# Minibinder variants against a ribosomal-protein-alanine N-acetyltransferase

The target was ribosomal-protein-alanine N-acetyltransferase from Actinomycetes.

Target sequence: MTVTLEPLRRAHIPRCVEIERILFVGDGPWSASAFRSELDAGGHYVAAVTEDGALAGYAGLAIAGRQGDWETSVHTIGVDPEFQGRGVGTLLLRALLARADELRAPVFLEVRTDNERAIRLYERHGFDRVGVRRRYYRPSGADAYTMCRPPLGGAEAPDASRAEREEAG

Starting minibinder sequence: EKEKILGEYGMYEKDEPYIYNQELIKKGDKYFVKVKLIDKKTGKVLKTKKVRFSEEDFNKILYEYGQPTGYLRILKLVKYLYFYFN

This is the structural model for those sequences.
């Protein structure tokens, strides 16, 4: 099975919504309007498609800040159950991380605390746990870890004193 | 009036010895952020502060707690509250 990456487009959204509903039952799956809003806001949104044109998965990296001081977040990443276990999620994640590396930006994400497979995937790609959001997913009530991958060539997670100075300005 | 906890976030950095725990609290028409500084190794609460905010400012804070890209802003707020109101 061969998949290729292309920009996520409005035509992909109906299938993304179907996959969201399967994967994120009880955790606030995204609506079509949420996907449209994300595409209109920009960032780096990708689709994994098969040779036959089927949507195997999707992912999105939100980009905030300004040149020299970018921050990024994985807002969604989903793989159609029929295509899971075949490296599609890794392919999607690597595409988002490549974009973050171009920006020299840290990457943040939220993941259910009980999603051991996803946590291991993120840890293998340089993410560390940096927080817990209690009852973040609704209506399920599941907790989320916040995880962070430091910037390419960077050392530590962002210095809180630096962040404080920037907001105070 | 009963306190409602509208959000709770424990934040830590890999190399820091502390957890910054915040609770977003509404009590009637009053709004607070309660900050606890917790020793990461022992779990002991080292400091607790409760800071009152206007509804407008609290709603901005609450919005940030719901955003994936809000981590740095929330962390900045927490450290400001700890250092400024310490």
């Amino acid at each position: 099975m061969t998949v290729t990456l292309e920009p996520l487009r409005r035509a992909h959204i109906p299938r993304c919504v179907e996959i969201e509903r399967i994967l994120f039952v009880g955790d606030g799956p995204w609506s079509a309007s949420a996907f449209r809003s994300e595409l209109d806001a920009g960032g780096h949104y990708v689709a994994a498609v098969t040779e036959d044109g089927a949507l195997a998965g999707y992912a999105g990296l939100a980009i905030a800040g300004r040149q020299g001081d970018w921050e990024t977040s994985v807002h969604t990443i989903g793989v159609d159950p029929e295509f899971q276990g075949r490296g599609v999620g890794t392919l999607l994640l690597r595409a988002l991380l490549a974009r973050a590396d171009e920006l020299r930006a840290p990457v943040f994400l939220e993941v259910r605390t009980d999603n051991e497979r996803a946590i291991r995937l993120y840890e293998r790609h340089g993410f560390d746990r940096v927080g817990v959001r209690r009852r973040y997913y609704r209506p399920s009530g599941a907790d989320a870890y916040t995880m962070c991958r430091p910037p390419l060539g960077g050392a530590e997670a962002p210095d809180a004193s630096r962040a404080e100075r920037e907001e105070a300005g | 009036e009963k306190e409602k906890i509208l959000g709770e976030y424990g934040m830590y950095e890999k190399d820091e010895p502390y957890i910054y725990n915040q609770e977003l609290i509404k009590k009637g028409d009053k709004y607070f952020v309660k900050v606890k500084l917790i020793d990461k190794k022992t779990g002991k609460v080292l400091k607790t502060k409760k800071v009152r905010f206007s509804e407008e400012d609290f709603n901005k804070i609450l919005y940030e707690y719901g955003q994936p890209t809000g981590y740095l802003r929330i962390l900045k707020l927490v450290k400001y509250l700890y250092f400024y109101f310490n």

All structures and binding outcomes described here came from computational prediction, and none was measured.

Trial 1. The replacement Tyr12→Asp fell in the binder's first strand, where the tyrosine lay against target Arg129, Val130 and Gly131 and shared a main-chain hydrogen bond with Val130. Taken alone, the variant was predicted to bind less tightly than the parent sequence, the best design so far, and was dropped. It could not be placed reliably on the target, but a short carboxylate probably covered this surface poorly.

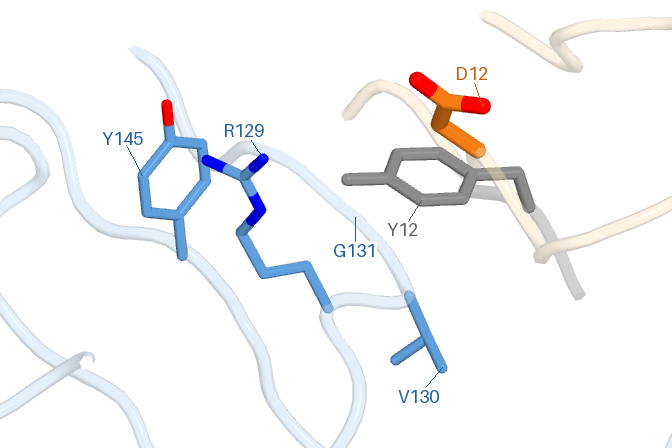
Binder Tyr12→Asp, with the old side chain in gray, the new one in orange, and target Arg129, Val130, Gly131 and Tyr145 in blue. Here and below, any dashes link polar atoms that lie close in one sampled model; some don't hold up in repeat predictions, and the text doesn't count them.

Trial 2. Tyr12→Phe removed only the hydroxyl from the ring lying along target Arg129 to Gly131. With this replacement, the binder was expected to bind less avidly, so tyrosine stayed. The docking was too uncertain to read contacts from, though the result suggested that the ring's polar group mattered.

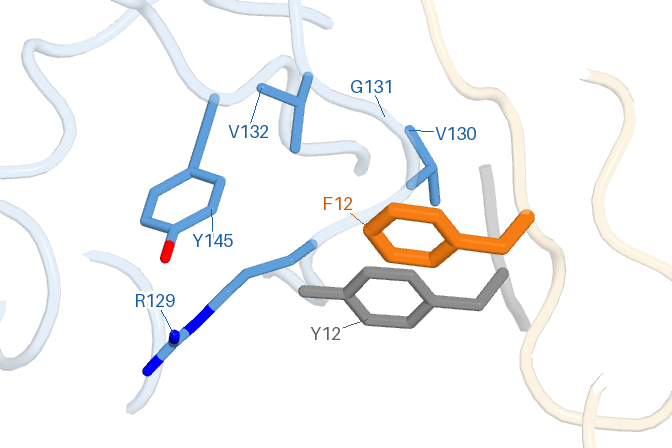
Binder Tyr12→Phe beside target Arg129 to Val132 and Tyr145.

Trial 3. Tyr12→Ile put a branched aliphatic side chain where the ring had met that same target strand. In the computational screen, it was predicted to weaken binding greatly and was discarded. Again no dependable binding geometry emerged. Hydrophobicity alone seemed insufficient, perhaps because isoleucine has neither a flat face nor a polar group.

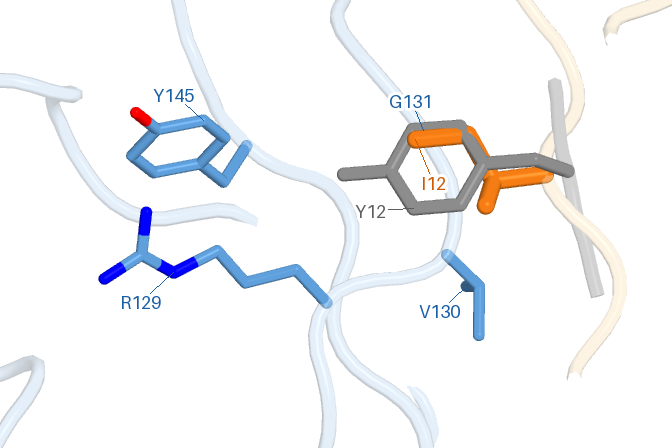
Binder Tyr12→Ile, superposed on the earlier design's pose, with target Arg129 to Gly131 and Tyr145.

Trial 4. Tyr65→Phe altered a residue in the binder's first helix whose backbone hydrogen-bonded to target Arg133. For this variant, computed binding was lower, and the parent sequence stood. Phe65 kept the backbone bond, so the contacts did not explain the loss.

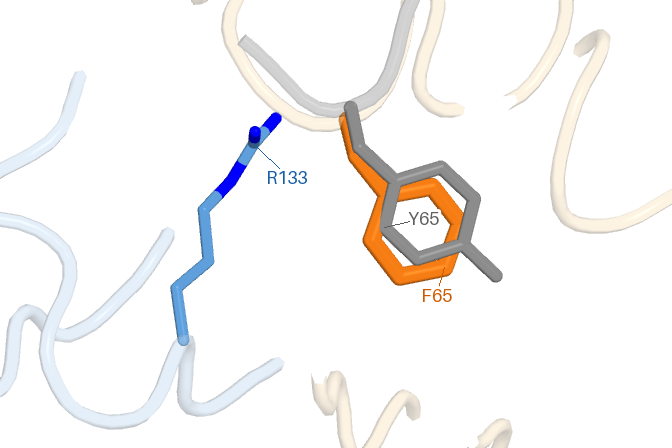
Binder Tyr65→Phe beside target Arg133.

Trial 5. Pro68→Arg replaced a binder loop proline that rested on target His75. After the replacement, the binder was predicted to hold on far more loosely than the parent sequence, and proline was retained. The variant's placement was unreliable. A long, positive side chain may have fitted badly near target Arg133, and the loop also lost proline's rigidity.

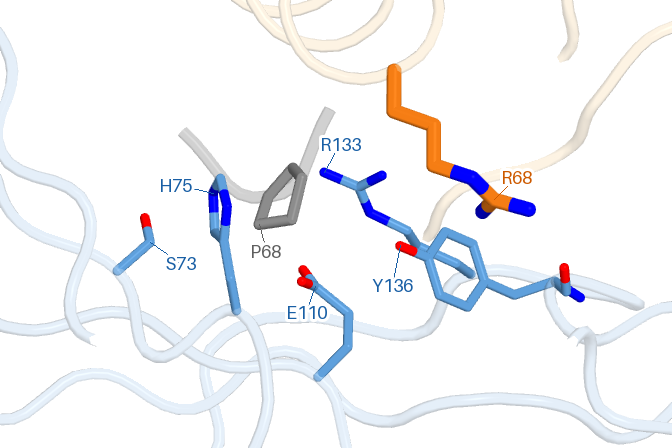
Binder Pro68→Arg, superposed on the earlier design's pose, with target Ser73, His75, Glu110, Arg133 and Tyr136.

Trial 6. Tyr12→Trp changed the ring lying over target Arg129, Val130 and Gly131. Predicted binding went up, and Trp12 entered the parent sequence. Tryptophan preserved the packing and the main-chain pairing while adding a hydrogen bond to the backbone of target Arg129. A preference for a broad aromatic face carrying a hydrogen-bond donor would fit this result and the three earlier ones at this position.

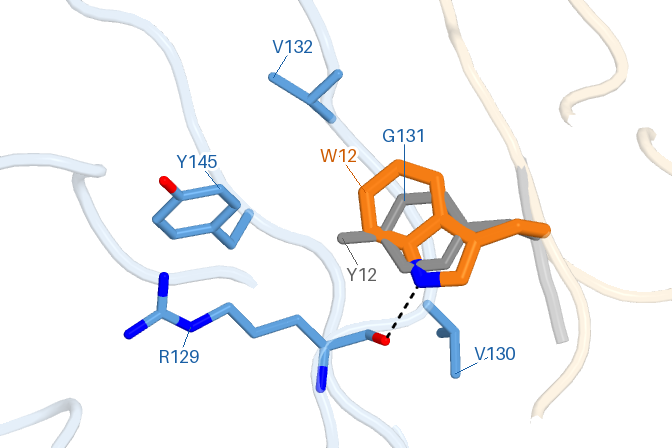
Binder Tyr12→Trp beside target Arg129 to Val132 and Tyr145.

Trial 7. Lys76→Tyr fell in the binder's second helix, where the lysine only grazed target Ala160 and Glu164. On its own, the replacement gave a variant predicted to bind less tightly than the parent sequence, and it was not kept. Tyr76 leaned on target Asp159 instead. That contact may have been poor compensation for losing a positive charge near the target's acidic C-terminal stretch.

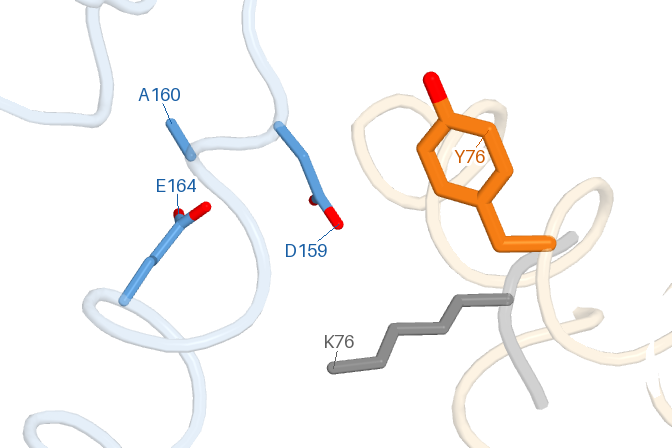
Binder Lys76→Tyr with target Asp159, Ala160 and Glu164.

Trial 8. Thr69→Asp changed a binder loop residue that sat against target His75. With aspartate there, the binder was expected to bind more avidly, and the replacement was carried forward. Asp69 hydrogen-bonded to target His75 and, through its backbone, to target Arg133. The backbone of binder Gln67 gained a bond to target Tyr136, while binder Tyr71 lost one to the backbone of target Val130. The carboxylate probably suited this histidine and arginine neighborhood and helped seat the loop.

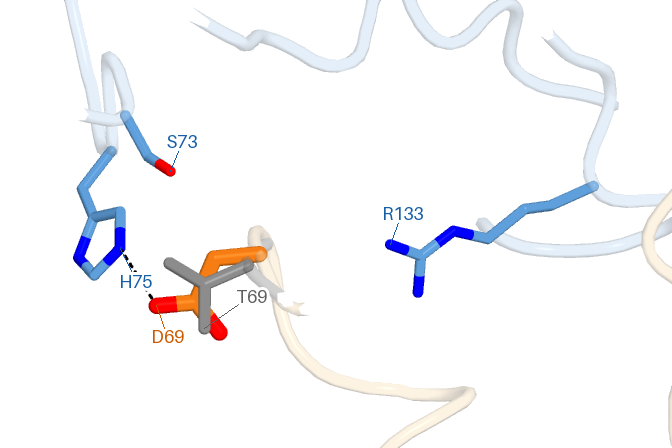
Binder Thr69→Asp with target Ser73, His75 and Arg133.

Trial 9. Tyr65→Gly removed a binder side chain that by now lay against target Arg133 and hydrogen-bonded to the backbone of target Arg134. For this variant, modelled binding was much lower, and it was rejected. Gly65 kept only its backbone bond to Arg133, and the binder shifted. Its Pro68 reached target Ser73, but its Tyr9 lost packing against target Gly131 and Thr146 and a hydrogen bond to Arg133. Tyr65 apparently braced the wider interface, and glycine may also have loosened the helix.

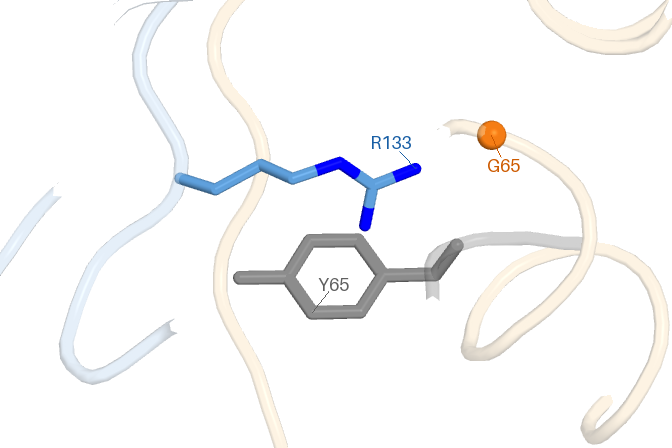
Binder Tyr65→Gly beside target Arg133, with the old binder superposed on the new pose.

Trial 10. Tyr82→Leu changed a residue in the binder's second helix that had no persistent contact with the target. Afterwards the binder was predicted to hold on more tightly, and this variant became the parent sequence. Leu82 made no lasting contact either, but binder Lys14 now settled against target Asp128, and the backbone of binder Glu64 bonded to target Arg133. The effect was presumably indirect, perhaps through the packing of the helix within the binder.

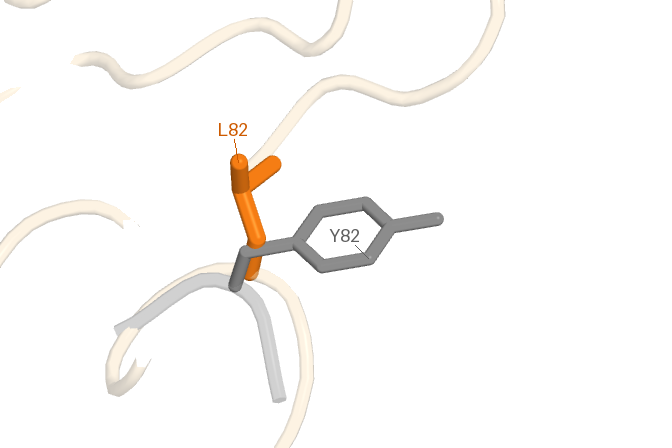
Binder Tyr82→Leu, with the old binder superposed on the new pose and no target residue near enough to draw.

Trial 11. Pro68→Gly took away the binder loop's ring that touched target His75. Computed binding went down, and proline stayed. The Gly68 backbone bonded to target Arg133 and Tyr136, and binder Gly66, Tyr71 and Leu72 gained contacts. However, binder Glu64 and Gln67 lost their backbone bonds to Arg133, and binder Lys14 lost its packing with target Asp128. Together with the arginine result, this suggested that the loop benefited from a compact, rigid residue.

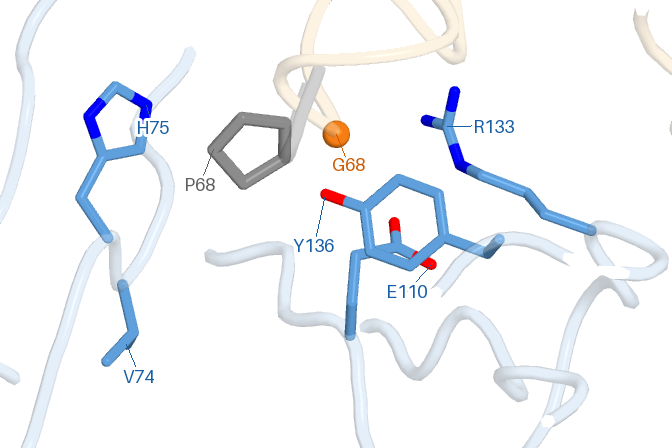
Binder Pro68→Gly with target Val74, His75, Glu110, Arg133 and Tyr136.

Trial 12. Tyr9→Glu replaced a ring in the binder's first strand that spanned target Gly131, Val132, Arg133 and Thr146 and hydrogen-bonded to the last two. The screen predicted much weaker binding, and the replacement was dropped. Glu9 touched only Arg133, forming a salt bridge. Binder Asp69 and Tyr71 gained hydrogen bonds elsewhere, but binder Glu64 and Asp69 lost their backbone bonds to Arg133. A charge pair apparently could not substitute for the ring's broad fit.

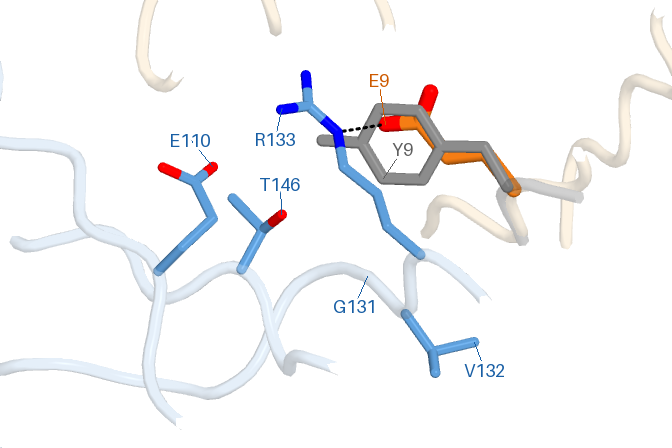
Binder Tyr9→Glu with target Glu110, Gly131 to Arg133, and Thr146.

Trial 13. Tyr71→Thr shortened a residue in the binder's second helix that nestled against target Phe108, Val130 and Thr146. For this variant, predicted binding was far lower, and the parent sequence was retained. Thr71 reached only Phe108, while binder Glu64 and Gln67 lost backbone bonds to target Arg133 and Tyr136, respectively. Threonine was probably too small to cover this largely nonpolar patch.

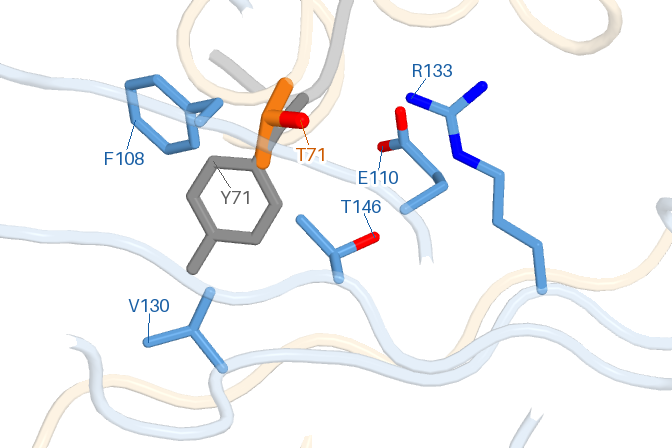
Binder Tyr71→Thr with target Phe108, Glu110, Val130, Arg133 and Thr146.

Trial 14. Leu72→Phe enlarged the next binder residue, which touched target Phe108. After this replacement, the binder was expected to hold on more loosely than the parent sequence, so leucine remained. Phe72 contacted both Phe108 and Glu71 of the target, and binder Tyr71 regained its bond to the backbone of target Val130. These added contacts left the decline unexplained.

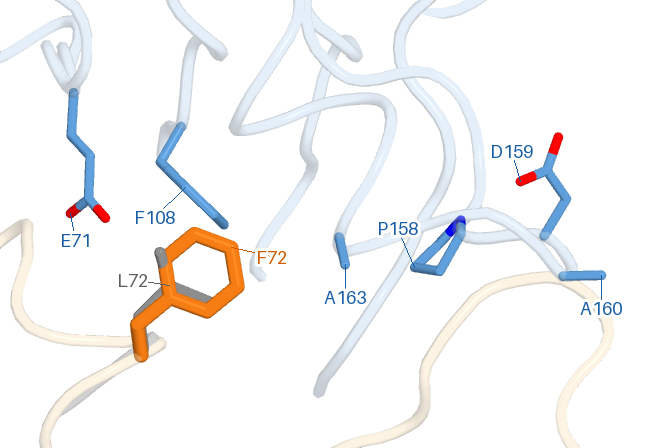
Binder Leu72→Phe with target Glu71, Phe108, Pro158 to Ala160, and Ala163.

Trial 15. Lys4→Glu reversed a charge in the binder's first strand, at a site with no consistent target contact. Predicted binding stayed about the same, and the replacement was not adopted. Glu4 likewise found no steady partner, which probably explained the tolerance, although binder Tyr71 recovered its bond to the backbone of target Val130.

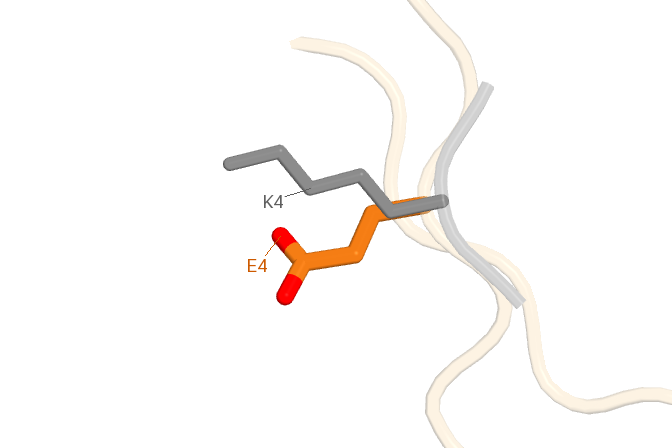
Binder Lys4→Glu, with no target residue near enough to draw.

The best design overall came from trial 10 and combined Tyr12→Trp, Thr69→Asp and Tyr82→Leu. It was predicted to bind far better than the starting design, with a confidently modelled interface.

Final sequence: EKEKILGEYGMWEKDEPYIYNQELIKKGDKYFVKVKLIDKKTGKVLKTKKVRFSEEDFNKILYEYGQPDGYLRILKLVKYLLFYFN

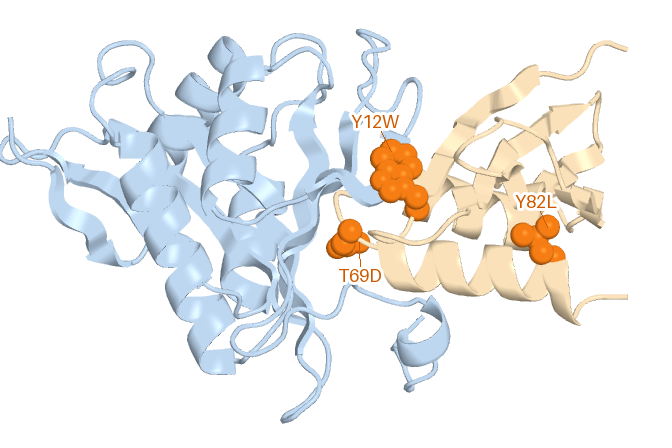
The whole final complex, with the target in pale blue, the binder in pale orange, and side chains that differ from the start as orange spheres.

Against this target, the predictions favored a binder strand whose Glu8, Gly10 and Trp12 paired, backbone to backbone, with target Arg134, Val132 and Val130, followed by a salt bridge from binder Lys14 to target Asp128. Aromatic side chains able to donate hydrogen bonds did best on that strand, with tyrosine at position 9 and tryptophan at 12. Around target His75 and Arg133, the preferred binder residues were a tyrosine at 65, a rigid proline at 68 and a hydrogen-bonding aspartate at 69. The patch around target Phe108 was best served by the large ring of binder Tyr71 beside the aliphatic Leu72. Farther out on the binder, lysine at 76 and leucine at 82 were each preferred to tyrosine.

The predictions argued most strongly against trading the binder's interface rings for small, aliphatic or acidic side chains, and against arginine at position 68. They also disfavored phenylalanine at binder positions 12, 65 and 72 and glycine at 68, even where the replacement brought new contacts.